# Sequence edits at the interface between a three-helix minibinder and an L,D-transpeptidase catalytic domain

## The starting design and its seat on the target

The target was an L,D-transpeptidase (L,D-TPase) catalytic domain from Bacillota, a member of an enzyme family that cross-links peptidoglycan in bacterial cell walls.

Target sequence: MTLWIDVAVNKKQLTLYDASVVIKRYPIAVGKDLTPTPTGNYMIVNKEENPGGPYGDMWLGLSKPHYGIHGTSDPSSIGKEASLGCIRMQNKDVVELSSYVPLGTNVYIHK

The binder was a 77-residue minibinder with a long N-terminal loop followed by three helices.

Starting design: DEDELEEYAEPGAALGFGNLNSKERIATQKFLRKMYSKKVLDKMIKEYEKKLKKAKKPNDKRFYRNLIKFLELAKKQ

The loop ran across the target: the binder's E2 paired with the target's R88, P11 rested on W59, and F17 reached V45 and L103. On helix 1, F31 covered P102 and G104, while L32 lay against M43 and G104. Helix 2 placed Y48 at S63. On helix 3, F63 sat among V45, S63, K64 and P65, beside Y64 on P65.

Every structure and every effect described here was computed rather than measured; the effects are plausible predictions that no experiment has confirmed. Each mutant carried several edits and was compared with the template, the best design up to that point. Its edits were carried forward only if it was predicted to bind better.

## Helix 1, helix 2 and the long loop

The first mutant combined E4→S, L32→Y and Y48→H. E4 had no lasting contact with the target, L32 lay against the target's M43 and G104, and Y48 both touched and hydrogen-bonded S63. Predicted binding was greatly reduced, and the starting design remained the template. The model found no reliable placement for this mutant, so its contacts cannot explain the fall; the larger, more polar tyrosine may have suited the position of L32 poorly.

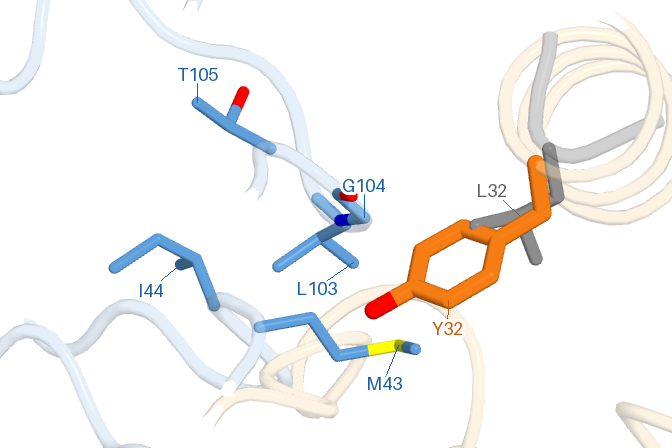
Close-up of L32→Y laid onto the earlier pose, with the old side chain in gray, the new one in orange and target residues M43, I44, L103, G104 and T105 in blue. Dashes in these pictures mark polar contacts in a single prediction; the description keeps to bonds found in a majority of the models.

The next mutant carried A9→M, A14→V and M35→Q. A9 touched nothing steadily, A14 only grazed the target's V45 and N46, and M35 made slight contact with L3, G104 and N106. This mutant was predicted to bind better and became the template, with all three edits kept. V14 now rested on N46, and the side chain of Q35 hydrogen-bonded the backbone of L3, although E2 lost its salt bridge with R88. A plausible reason is that glutamine's polar side chain could use an exposed strand backbone in a way methionine could not.

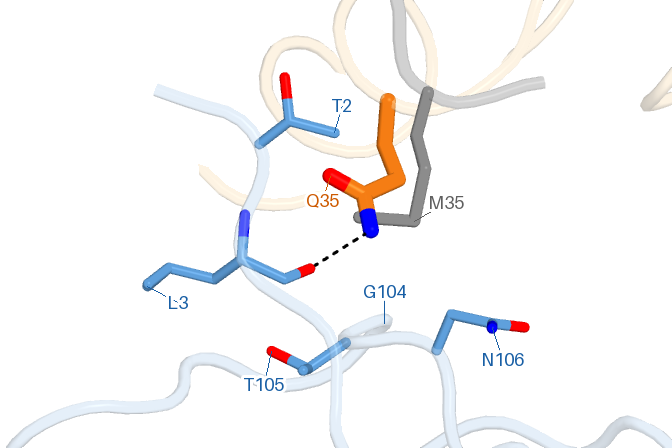
Close-up of M35→Q with target residues T2, L3, G104, T105 and N106.

P11→L, L20→Y and F31→Y followed. In the template, P11 touched the target's Y55 and W59, L20 lay on L103, and F31 covered P102 and G104. Predicted affinity fell sharply, so the template stood. Y20 gained hydrogen bonds to V45, N46 and K47, but L11 touched nothing steadily, Y31 kept only P102, and the backbone bond between G12 and H66 disappeared. The new polar contacts probably did not repay the lost ones.

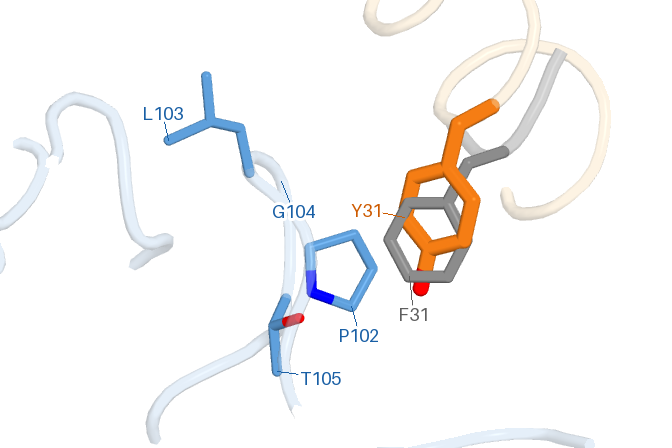
Close-up of F31→Y with target residues P102, L103, G104 and T105.

Another mutant joined L5→M, Q35→L and Y48→L. L5 had no steady partner, Q35 held the backbone of the target's L3, and Y48 touched and hydrogen-bonded S63. It scored far below the template, which was retained. No dependable pose emerged. Leucine cannot form the side-chain hydrogen bond that Q35 made, which may have contributed.

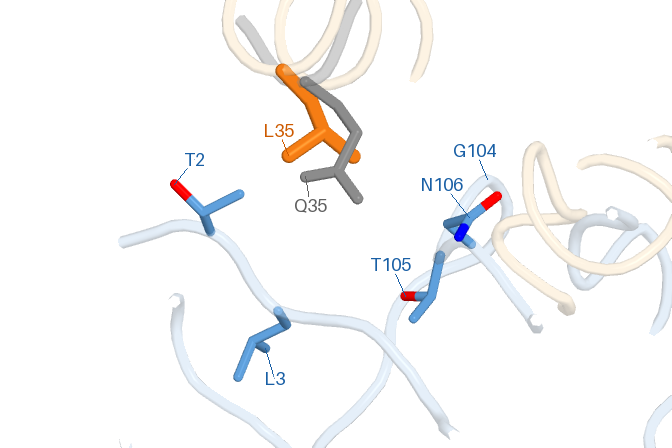
Close-up of Q35→L laid onto the earlier pose, with target residues T2, L3, G104, T105 and N106.

## The aromatic side chains of helices 1 and 3

Position 35 changed again in a mutant with E4→Q, Q35→A and Y64→W. E4 was free of the target, Q35 bonded to the backbone of L3, and Y64 lay on the target's P65. Predicted binding was much worse, and the template did not change. The mutant's placement was unresolved; alanine, like leucine, offers no side-chain hydrogen bond to L3, a likely but unisolated cost.

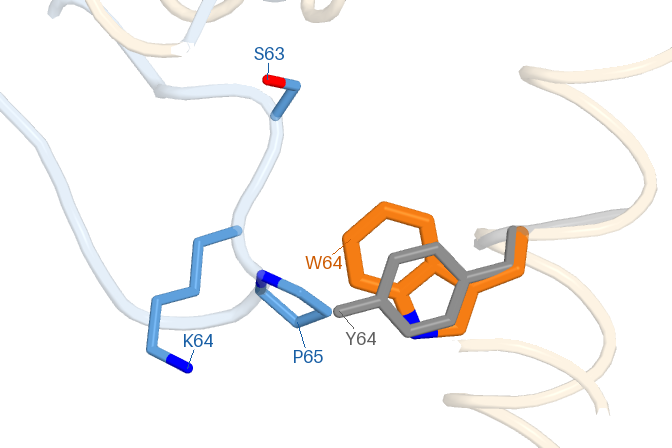
Close-up of Y64→W laid onto the earlier pose, with target residues S63, K64 and P65.

Y64→W returned alongside F31→L and F63→A. F31 covered the target's P102 and G104, F63 touched V45, S63, K64 and P65, and Y64 lay on P65. The mutant was predicted to bind far worse and was set aside. With no trustworthy pose, the contacts were silent on the cause, though cutting phenylalanine back to alanine probably removed much of the nonpolar surface at position 63.

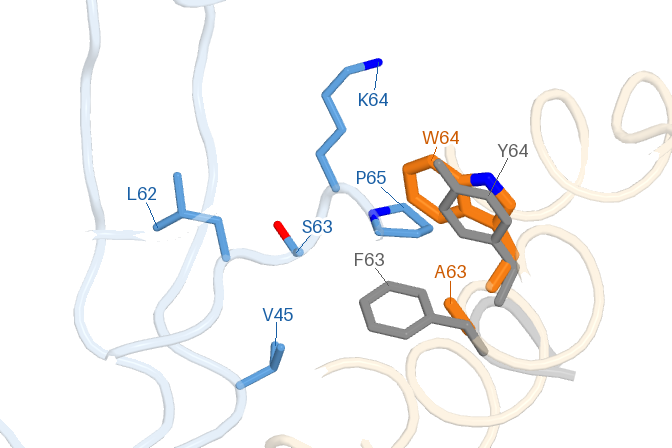
Close-up of F63→A and Y64→W laid onto the earlier pose, with target residues V45, L62, S63, K64 and P65.

F63 was then edited to lysine, together with L20→M and L71→M. F63 spanned the target's V45, S63, K64 and P65, L20 lay on L103, and L71 rested on M43. A steep drop in predicted affinity followed, leaving the template in place. The mutant did not settle into a clear pose. K63 would bring a positive charge towards the target's own K64, a likely source of repulsion.

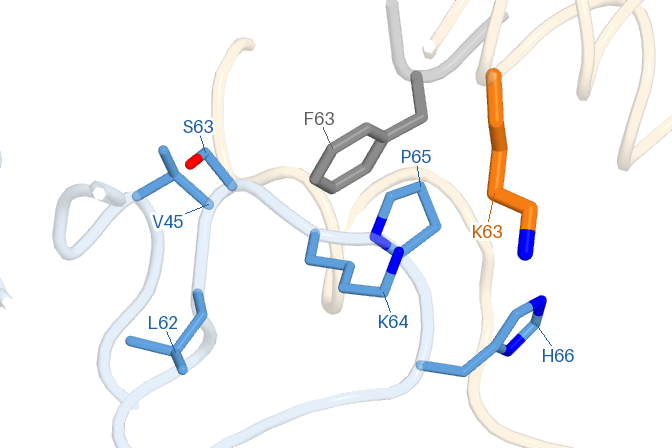
Close-up of F63→K with target residues V45, L62, S63, K64, P65 and H66.

F17→M, F31→I and Y64→L replaced three aromatic residues at once. F17 touched the target's V45 and L103, F31 touched P102 and G104, and Y64 touched P65. The mutant scored well below the template, which was kept. Its pose was too uncertain to read, but the shared loss of flat aromatic surface, two pieces of it facing prolines, is a reasonable explanation.

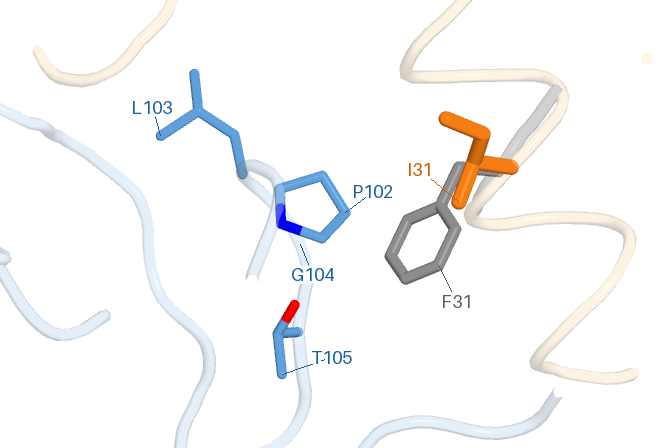
Close-up of F31→I laid onto the earlier pose, with target residues P102, L103, G104 and T105.

Next came N21→I, F31→E and L67→A. N21 had no steady contact, F31 again covered the target's P102 and G104, and L67 only brushed V45 and S63. Predicted binding was severely reduced, and none of the edits was carried forward. No firm pose was obtained; a charged glutamate in place of phenylalanine probably suited this largely nonpolar patch badly.

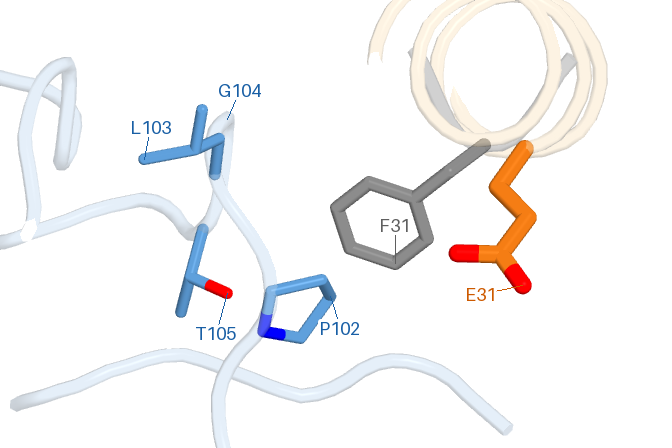
Close-up of F31→E laid onto the earlier pose, with target residues P102, L103, G104 and T105.

## The N-terminal loop and the neighbouring helix faces

D1→A, G12→V and L67→R were combined next. D1 had no lasting contact in the template, G12 shared a backbone hydrogen bond with the target's H66, and L67 lightly touched V45 and S63. The mutant was predicted to bind much worse, so the template persisted. The model could not place it with confidence. Arginine's charge near V45 is one possible problem, but the contacts cannot confirm it.

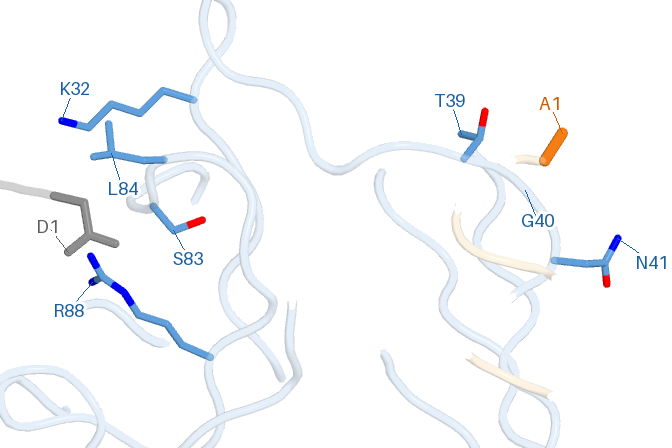
Close-up of D1→A laid onto the earlier pose, with target residues K32, T39, G40, N41, S83, L84 and R88.

A further mutant held L5→T, L32→R and F63→M. L5 was without a partner, L32 lay on the target's G104, and F63 touched V45, S63, K64 and P65. Predicted affinity dropped by a wide margin, and the template was unchanged. Again the pose was unreliable. The loss of an aromatic ring beside P65 may have mattered, but L32→R changed at the same time.

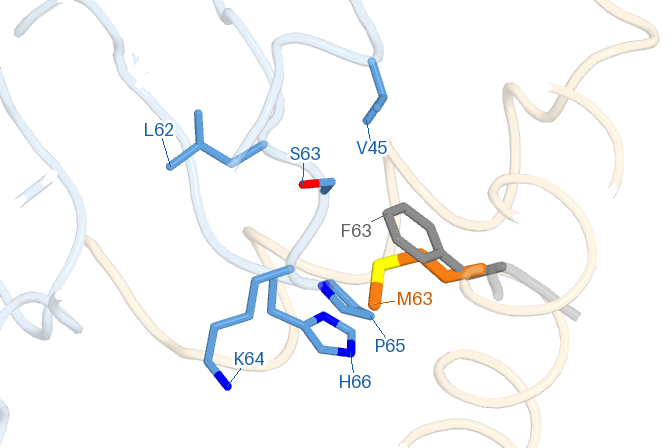
Close-up of F63→M laid onto the earlier pose, with target residues V45, L62, S63, K64, P65 and H66.

E4→L, P11→V and G12→Y altered the loop alone. E4 touched nothing steadily, P11 rested on the target's Y55 and W59, and G12 bonded to H66 through its backbone. This mutant was predicted to bind worse, and the template was retained. Y12 took over Y55 and W59, while V11 touched neither, the bond to H66 was lost, and V14 left N46. The tyrosine seems to have replaced existing contacts rather than added to them.

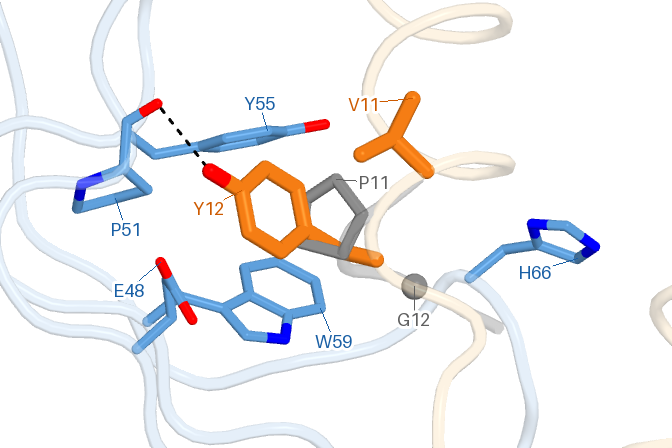
Close-up of G12→Y and P11→V with target residues E48, P51, Y55, W59 and H66.

L5→I, Q35→S and L67→Y came next. L5 had no steady contact, Q35 hydrogen-bonded the backbone of the target's L3, and L67 skimmed V45 and S63. The result was a large loss in predicted binding, and the edits were dropped. The mutant had no well-defined pose. Serine is polar but much shorter than glutamine, so it may not have reached L3.

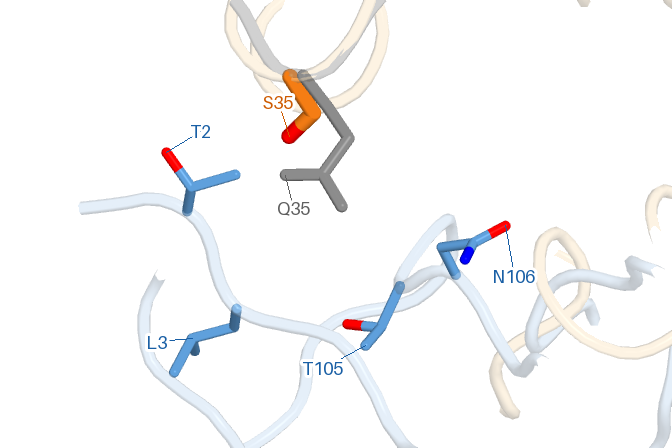
Close-up of Q35→S laid onto the earlier pose, with target residues T2, L3, T105 and N106.

In the following mutant, E4→Y, G16→F and F17→E were made together. E4 had no steady contact, G16 shared a backbone hydrogen bond with the target's V45, and F17 lay against V45 and L103. It scored below the template, which stayed as it was. F16 kept the backbone bond and covered V45 and L103, but E17 touched nothing steadily, the binder shifted, and G12 lost H66. A charged glutamate was probably a poor match for the nonpolar surface F17 had covered.

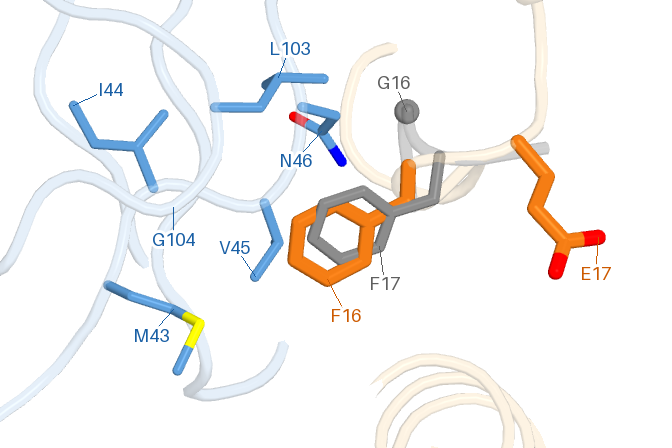
Close-up of G16→F and F17→E with target residues M43, I44, V45, N46, L103 and G104.

## Helix 2 and the ends of the contact surface

A mutant with E10→D, Y48→F and K51→E was examined next. E10 had no steady contact, Y48 touched and hydrogen-bonded the target's S63, and K51, which had sat near the like-charged K64 in the starting design, now only grazed Y42. Predicted binding was greatly improved, and all three edits entered the template. F48 still touched S63 without the hydrogen bond, and L67 now rested on V45, but L15, G16 and L71 each lost a contact. The contacts alone do not account for so large a gain; removing a positive charge from the neighbourhood of K64 may have helped.

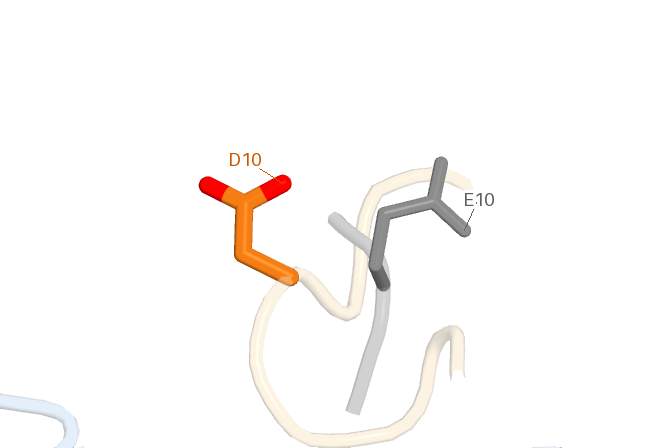
Close-up of E10→D, with no target residue close enough to be drawn.

E4→L, P11→S and Q35→K were tested on this new template. E4 now lightly touched the target's L84 and R88, P11 rested on P51, Y55 and W59, and Q35 held the backbone of L3. Predicted affinity fell steeply, and the template was kept. L4 gained P54 and Y55, and K35 preserved the bond to L3, but S11 lost all steady contact and the binder shifted. Serine is probably too small and polar to replace proline's nonpolar contacts.

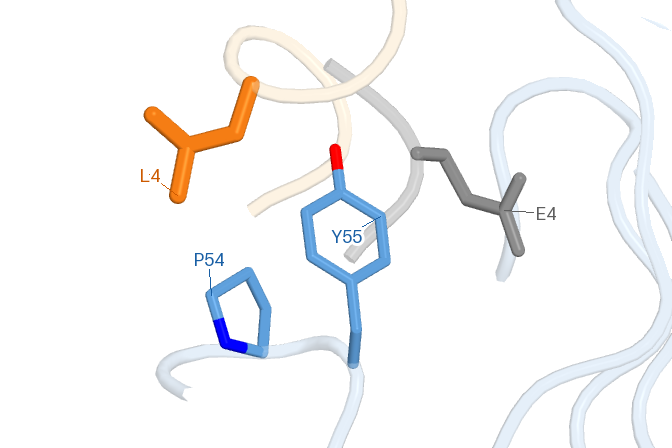
Close-up of E4→L, with the old binder laid onto the new pose and target residues P54 and Y55.

## The best design

The best design carried six edits, A9→M, A14→V, M35→Q, E10→D, Y48→F and K51→E, and was predicted to bind far better than the starting design.

Final design: DEDELEEYMDPGAVLGFGNLNSKERIATQKFLRKQYSKKVLDKMIKEFEKELKKAKKPNDKRFYRNLIKFLELAKKQ

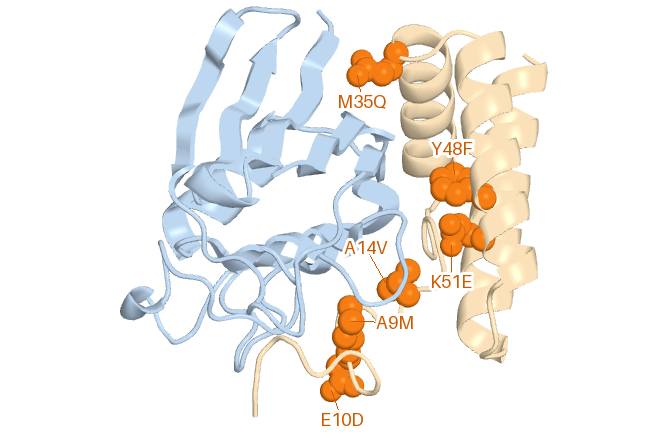
The whole final complex, with the target in pale blue, the binder in pale orange and the side chains that differ from the start as orange spheres.

## What this target wants from a binder

The predictions favored a mostly nonpolar contact surface with a few well-placed polar groups. Because every mutant combined edits, these lessons concern positions that recurred, not proven single effects.

Aromatic residues were favored at binder positions 17, 31, 63 and 64. In the final pose, F17 covered the target's M43, V45 and L103, F31 covered P102, L103 and G104, and F63 and Y64 met P65. Every mutant that changed one of these residues was predicted to bind worse, even when the replacement was another aromatic, as in F31→Y and Y64→W. Leucine was favored at position 20 against L103 and at position 67 against V45 and S63.

In the loop, P11 suited the pocket formed by P51, Y55 and W59: leucine, valine and serine all lost that contact in mutants that scored lower. Glycine was the safer choice at position 12.

Glutamine at position 35 was favored for its bond to the backbone of L3. Lysine kept that bond in a mutant that still fared much worse, so the bond alone was not enough. At position 48, phenylalanine belonged to the greatly improved mutant, whereas histidine and leucine appeared in much poorer ones; the hydrogen bond to S63 therefore seemed dispensable.

The predictions advised against charged side chains on the nonpolar patches around V45, P102 and L103, and against added positive charge near K64. They also cautioned against judging an edit by the contacts it gains, since several mutants won new ones and were still predicted to bind worse.